# Shaping a minibinder against a C-type lectin domain

The target was a C-type lectin domain-containing protein from the fish group Percomorphaceae, and the sequence used may represent a single domain of it.

Target sequence: MFWSGSVPHDFQWVDAEHACIKVGGNLASIHSPEENVFLAQLIERVTGHRLHTWIGGHDAVREGTWLWSDGTEFDYVRWSLGEPNNYGIEHCIEMNWGGNYWNDQKCHHGKPFVCAKDL

Starting 65-residue minibinder: MKKEKSREIILAFDDKEFKIFEGEDSLIIELKDGNTVKRLDLSKTEKLYFPEVVDFIIEKFKELQ

Backbone model:
């Protein structure tokens, strides 16, 4: 499986997670304001934009119950004002919404993504 | 977050891939843009998650451009 630049709209959340798993990681989990700022700044400085970017949070198993795909504790949040608004089909977390906040989003949208792997 | 808790970070966007990962005695920064790969080996840092490390990484990466 590959995730070349010819498929940015084909990287739904699950495809992004699978790509991260194939390289030994997961979509990134965030556990502190420092980690959130680091990733937001990295994305902006590398790409030139505060791109809406998939991270590893989801509540697809049970609405309102948030988990990180890497199995770490969901012990920090940076939700945008009024989020998550999870009535329906928005079960995946994107970062950099309205600055460096999080938003729950439809998991089938294609987005850039961040993988992390503990070494 | 010193010697045993390093993380590899991969940012994938459009048709590009930006990686930060640990080499033997250095941090390796890669930007893959289509078939072009630019790589920079930096001295190992113990403060990967601080904003000033991001600025240091970006500044050094510009030296490759």
């Amino acid at each position: 499986m590959f995730w070349s630049g010819s498929v940015p709209h084909d990287f739904q959340w699950v495809d992004a997670e699978h790509a991260c798993i194939k390289v030994g990681g997961n979509l990134a989990s965030i556990h502190s304001p420092e980690e959130n700022v680091f990733l937001a700044q990295l994305i902006e400085r590398v790409t030139g934009h505060r791109l809406h970017t998939w991270i590893g949070g989801h509540d697809a198993v049970r609405e309102g119950t948030w988990l990180w795909s890497d199995g770490t504790e969901f012990d920090y949040v940076r939700w945008s004002l009024g989020e998550p608004n999870n009535y329906g089909i928005e079960h995946c977390i994107e970062m950099n919404w309205g600055g460096n906040y999080w938003n729950d989003q439809k998991c089938h949208h294609g987005k850039p993504f961040v993988c992390a792997k503990d070494l | 977050m010193k010697k045993e808790k390093s993380r590899e970070i991969i940012l994938a966007f459009d048709d590009k891939e930006f990686k930060i990962f640990e080499g033997e005695d250095s941090l390796i920064i890669e930007l893959k843009d289509g078939n072009t790969v630019k790589r920079l080996d930096l001295s190992k840092t113990e403060k990967l998650y601080f904003p000033e490390v991001v600025d240091f990484i970006i500044e050094k990466f510009k030296e490759l451009q």

The site combined a strand and a helix. The binder's first strand formed backbone hydrogen bonds with target strand residues F113, C115 and K117, while side chains from its first two strands and its helix met the target helix around F38, L42 and V46.

All structures and outcomes described here were computed, and none was measured in an assay. Each mutant was compared with its parent, the best design up to that point.

## The binder's strands and their neighbors

The mutant combining F18I and P51S ranked far lower than the starting design. Binder F18 had rested on target L42 and V46, whereas binder P51 had no steady partner. Isoleucine may have covered that hydrophobic patch less fully than the ring, but the mutant could not be placed reliably, and the two effects were not separated.

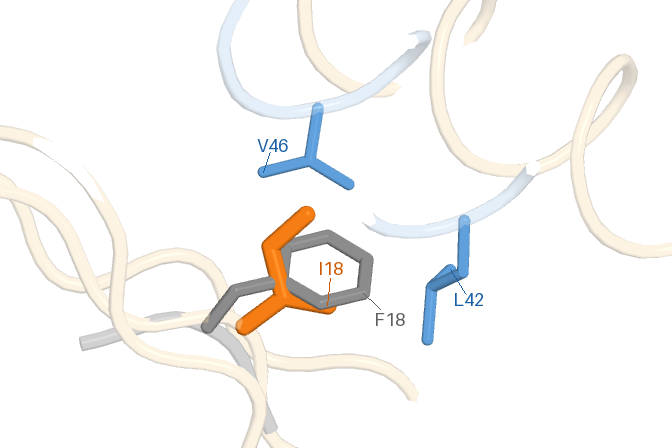
F18I near target L42 and V46, with the mutant laid onto the parent's pose (old side chain gray, new one orange, target residues blue). Only one of the repeated predictions is pictured each time, with dashes for its possible hydrogen bonds; the description keeps to bonds found in a majority of the models.

E8A with E17Y was predicted to diminish binding. Binder E8 had made a backbone hydrogen bond with target K117, and binder E17 had no consistent contact. Alanine can form the same backbone bond, so the old contacts did not explain the loss, and the new ones were uncertain.

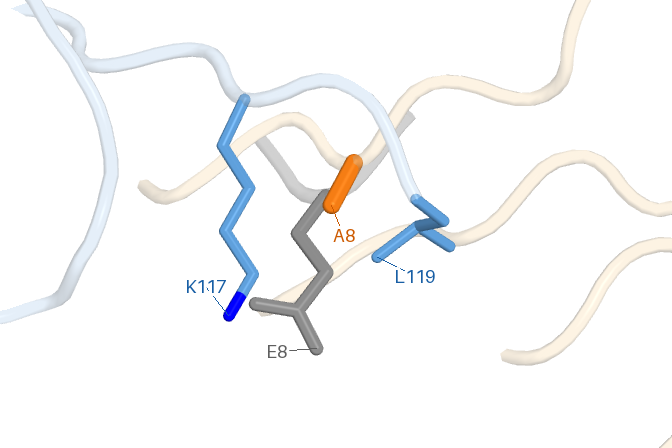
E8A beside target K117 and L119.

Together, D15G, F18L, I20V and P51E ranked lower. Binder D15 and P51 had contributed little contact, but F18 and I20 both lay against target L42. Shrinking both side chains plausibly loosened this packing, although no dependable complex was available to confirm it.

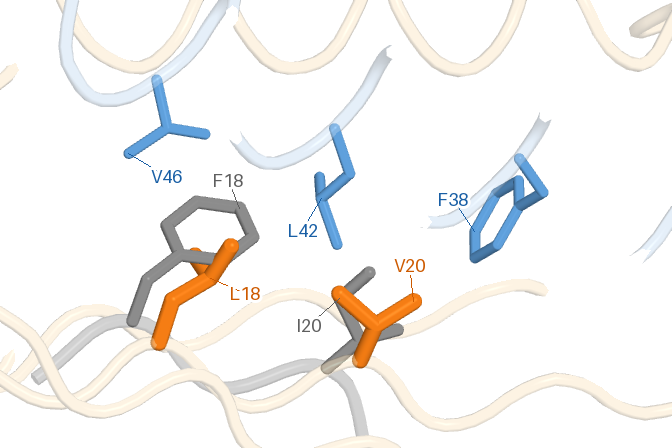
F18L and I20V facing target F38, L42 and V46.

A mutant carrying S6R, A12V, I20V and I58N was less likely to bind, by the model. The original residues had touched target L119, F113, L42 and R45, respectively. With changes spread across the site and the new arrangement unresolved, no single mutation could be blamed.

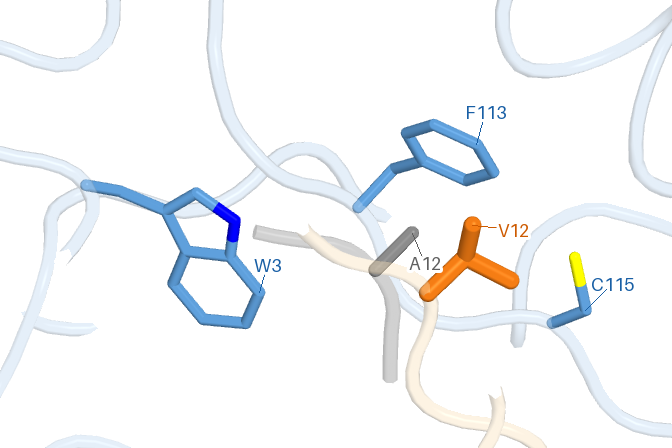
A12V near target W3, F113 and C115.

I10Y with D15G left the ranking essentially unchanged, and the parent was retained. Binder Y10 kept the backbone bond to target C115 and traded packing on target V23 for W3, F113 and C115, while binder position 15 stayed peripheral. Binder R7 gained contacts with target S29, A116 and D118, but binder S6 stopped packing against target L119. These exchanges apparently balanced out.

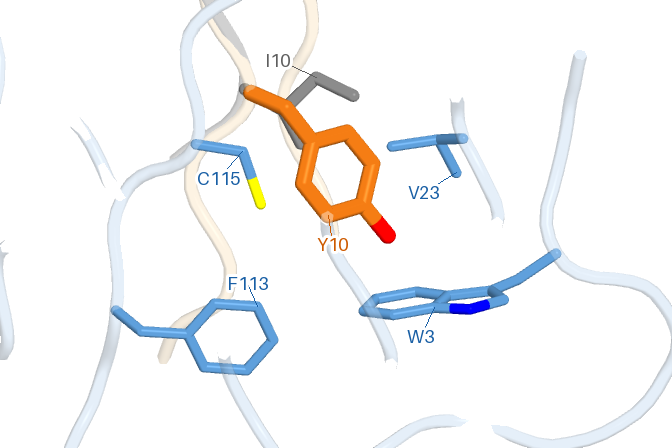
I10Y among target W3, V23, F113 and C115.

Predicted binding fell with L11V and P51I. Binder L11 had reached target I43 and V46, while binder P51 lacked a regular contact. The mutant's placement was uncertain, but valine, being shorter than leucine, may have failed to span the gap to the target helix.

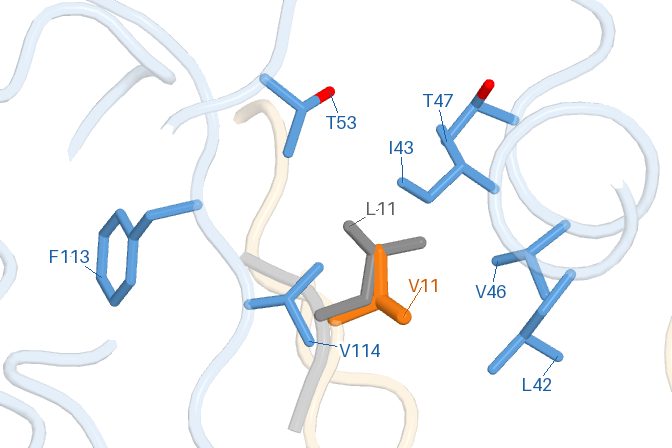
L11V with target L42, I43, V46 and their neighbors.

The pair I9V and L11F ranked lower and yielded no trustworthy structure of the complex. Binder I9 had only grazed the target around L39 and V114. Phenylalanine may have crowded the space that binder L11 occupied beside target I43. Losses with both a smaller and a larger residue suggested a size preference, though neither mutation was tested alone.

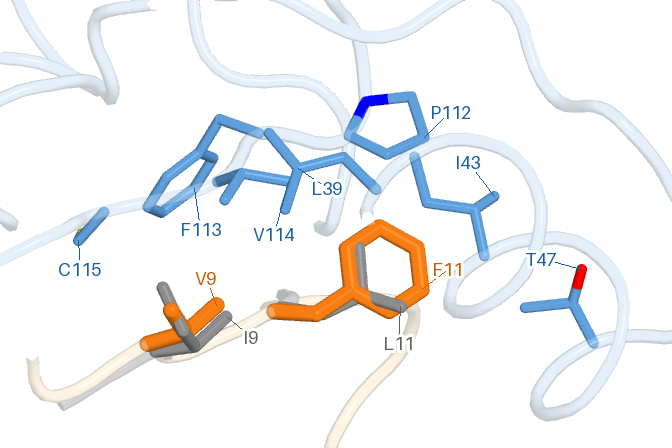
L11F and I9V near target L39, I43, T47, F113 and V114.

E8R with I58E was predicted to diminish binding sharply. Binder E8 had bonded to the backbone of target K117, and binder I58 had lain along target R45. Arginine may have been repelled by the lysine, and glutamate removed a hydrophobic side chain. Without a reliable pose, both explanations remained inferences.

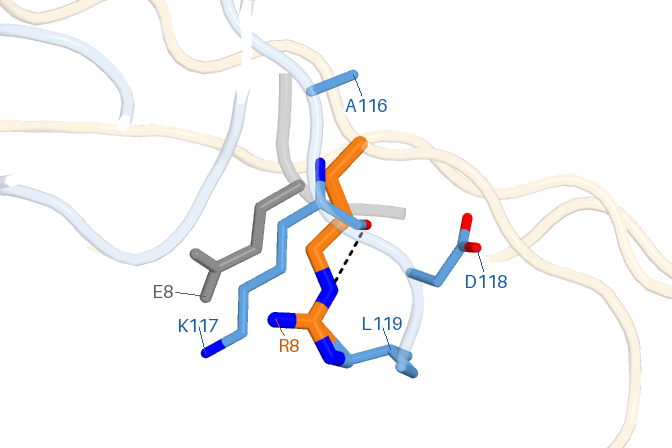
E8R beside target A116, K117, D118 and L119.

With E4W, A12L, D14L and V54L, the design ranked far lower. Binder E4 and D14 had made little or no contact, but A12 sat against target F113, and binder V54 against target F38 and Q41. Leucine might have been too bulky at either position, though the model settled on no clear arrangement.

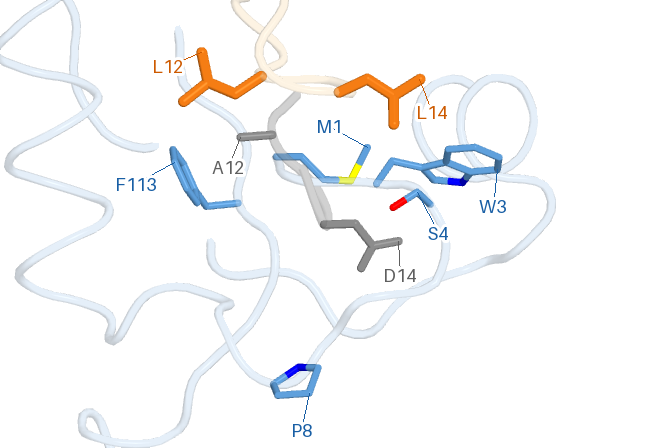
A12L and D14L near target M1, W3, S4, P8 and F113.

Combining I10Y, F13H, E22W and Y49F made binding less likely in the model and left the new contacts undefined. Binder Y10 had been tolerated earlier, and binder E22 and Y49 were scarcely engaged. One plausible cause was the more polar histidine replacing binder F13, which had covered target V46 and T47.

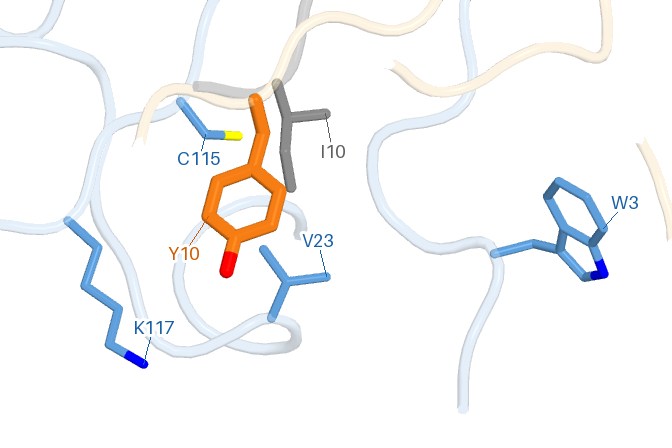
I10Y near target W3, V23, C115 and K117.

## The surface around target F38 and A116

S6Y with F50S ranked higher, and this mutant became the parent. Binder S6 had contacted target L119. The tyrosine instead hydrogen-bonded to the backbone of target S29 and lay against target E35 and A116, an arrangement suited to a long ring with a polar tip. Binder position 50 lost its faint contact with target F38. The contacts pointed toward the tyrosine, but its contribution was not isolated.

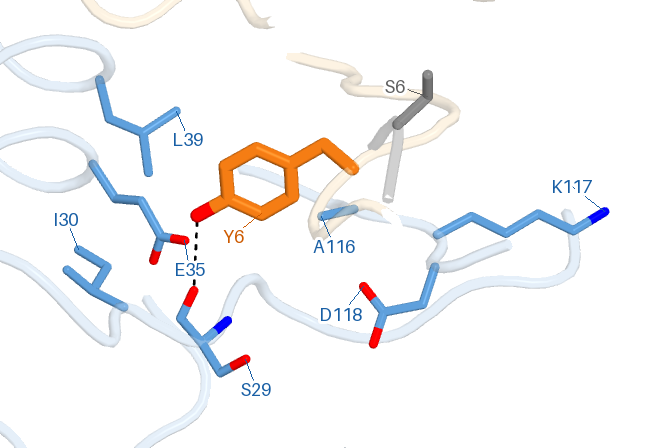
S6Y near target S29, E35, A116 and L119, with the old binder laid onto the new pose.

Adding I9F and I10M caused a steep drop in rank. In the new parent, binder I9 leaned on target F38, and binder I10 both touched and hydrogen-bonded to target C115. The mutations removed adjacent β-branched residues, which favor strands, and the ring may also have crowded the interface. No convincing pose emerged to distinguish these possibilities.

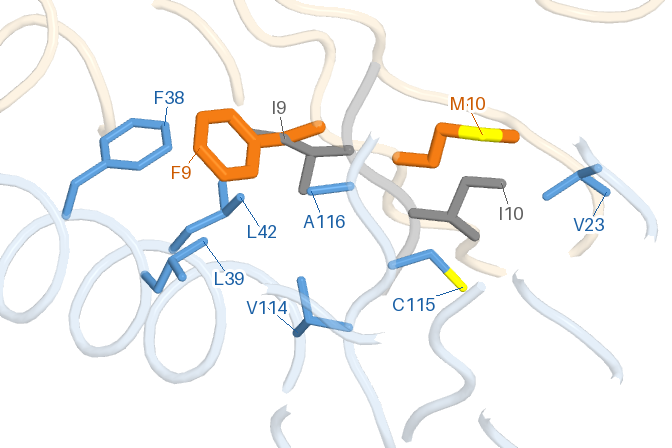
I9F and I10M among target V23, F38, L42, C115 and A116.

E8D, Y49W, V53L and F61M together were predicted to boost binding, and all were carried forward. Binder Y49 had touched target F38, whereas the broader tryptophan also reached target E35, L39 and A116. Binder L53 newly met target F38, binder D8 kept the backbone bond to target K117, and binder M61 had no steady partner. The pose shifted, bringing binder V54 against target L42 and giving binder R7 a hydrogen bond to target S29 and a salt bridge to target D118. Fuller hydrophobic coverage was a reasonable explanation for the group's gain.

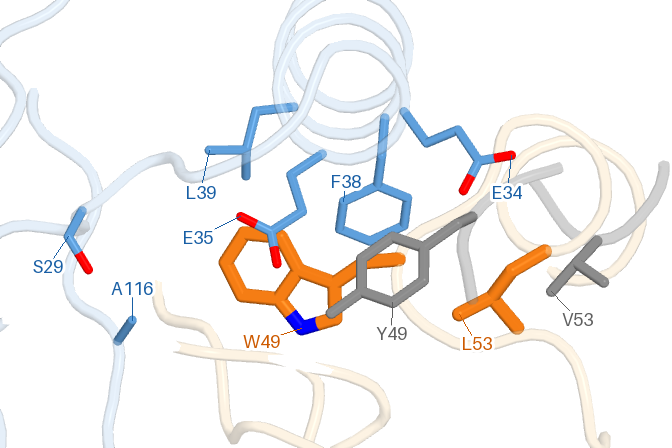
Y49W and V53L near target E35, F38, L39 and A116.

The mutant with I9L, I20V, E46F and W49Y was much less likely to bind, by the model. It gave up the broad tryptophan and altered binder I9 and I20, which had rested on target A116 and L42. Binder E46 had no lasting contact. Poorer packing at several places seemed plausible, but the mutant's position could not be established.

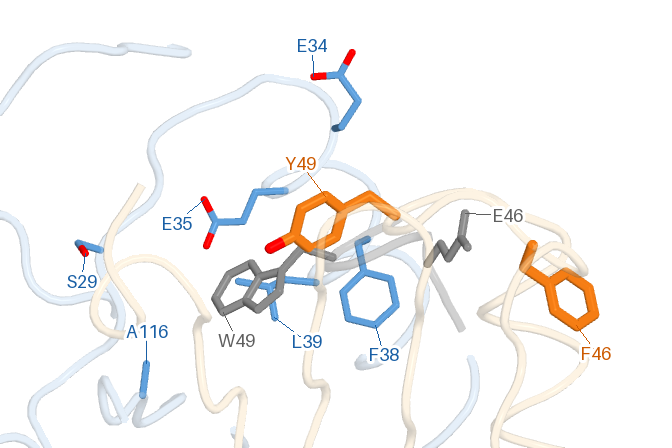
W49Y and E46F near target E34, E35, F38, L39 and A116.

I9Y, A12D, D14Y and V54Y produced a mutant that ranked far below the parent. Binder V54 had nestled among target F38, Q41, L42 and R45, and binder I9 against target A116, so tyrosines may have overfilled both spaces. A12D introduced a charge where alanine had met target F113, while binder D14 had only brushed target H9. The predicted complex was too uncertain to show which change mattered.

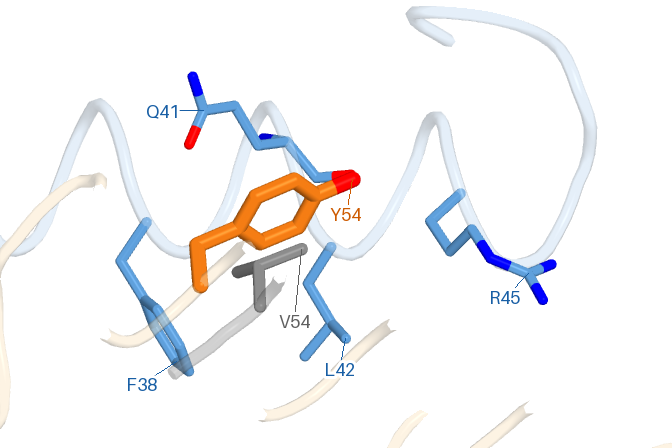
V54Y among target F38, Q41, L42 and R45.

## The end of the target strand

R7I with I9K was predicted to diminish binding greatly. Binder R7 had formed salt bridges with target D70 and D118 and a hydrogen bond to the backbone of target S29, none of which an isoleucine side chain can supply. Lysine brought a charge to the binder's nonpolar contact with target A116. Either could have been costly, and no reliable geometry was obtained.

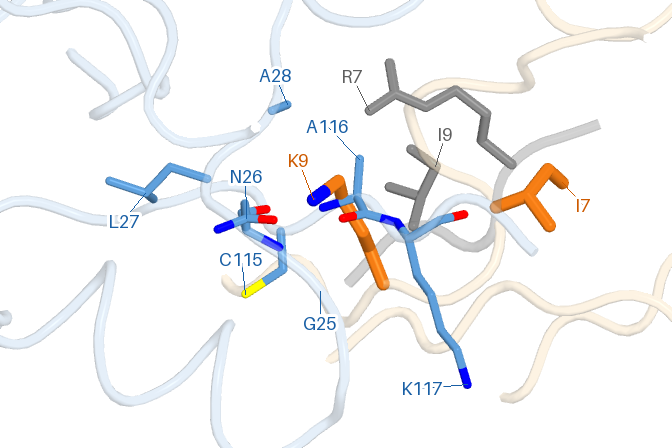
I9K and R7I near target G25 to A28 and C115 to K117, with the mutant laid onto the parent's pose.

D8E with F21E ranked higher, and both mutations were kept. The restored binder E8 retained its backbone bond to target K117 and added packing and a salt bridge there, presumably because glutamate reaches farther than aspartate. Binder position 21 had no steady contact before or after, though an indirect effect remained possible. Binder Y6 took back the bond to target S29 from binder R7 and packed against target F38 and A116. Meanwhile, binder R7 lost its salt bridge to target D118, and binder W49 left target E35.

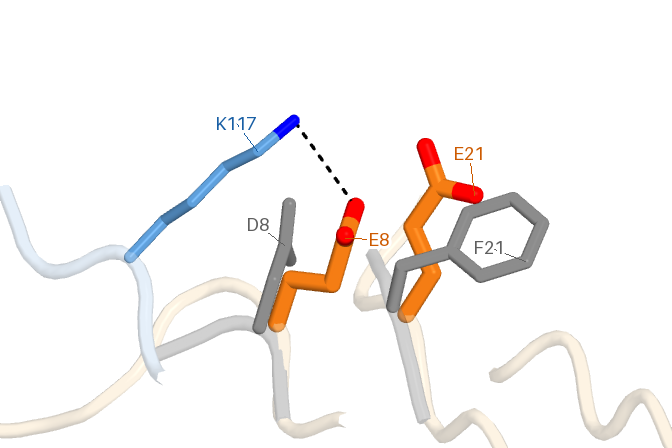
D8E and F21E with target K117.

## The interface as a whole

This last mutant was the best overall, ranking far above the start with a confidently predicted interface. It carried S6Y, F21E, Y49W, F50S, V53L and F61M.

Final sequence: MKKEKYREIILAFDDKEFKIEEGEDSLIIELKDGNTVKRLDLSKTEKLWSPELVDFIIEKMKELQ

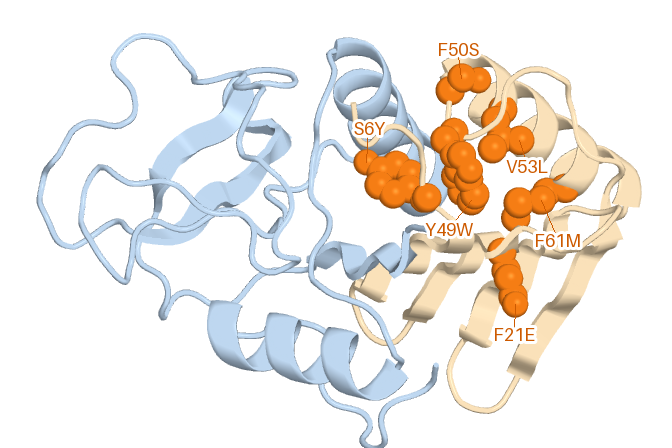
The final complex, with the target pale blue, the binder pale orange and side chains that differ from the start as orange spheres.

The predictions favored a binder strand paired with target F113, C115 and K117. Along that binder strand, they favored arginine at 7, glutamate at 8 to meet target K117, isoleucine at 9, leucine at 11 and a small alanine at 12, while position 10 accepted isoleucine or tyrosine. The target helix was best covered by hydrophobic binder residues F13, F18, I20, a compact V54 and I58, with binder D55 pairing with target R45. Large aromatics at binder positions 6 and 49 suited the surface around target F38 and A116.

The predictions disfavored designs that shrank binder residues 11, 18 or 20, added bulk at 9, 12 or 54, or put charges at hydrophobic contacts. Because every mutant combined mutations, these preferences remained inferences about individual positions.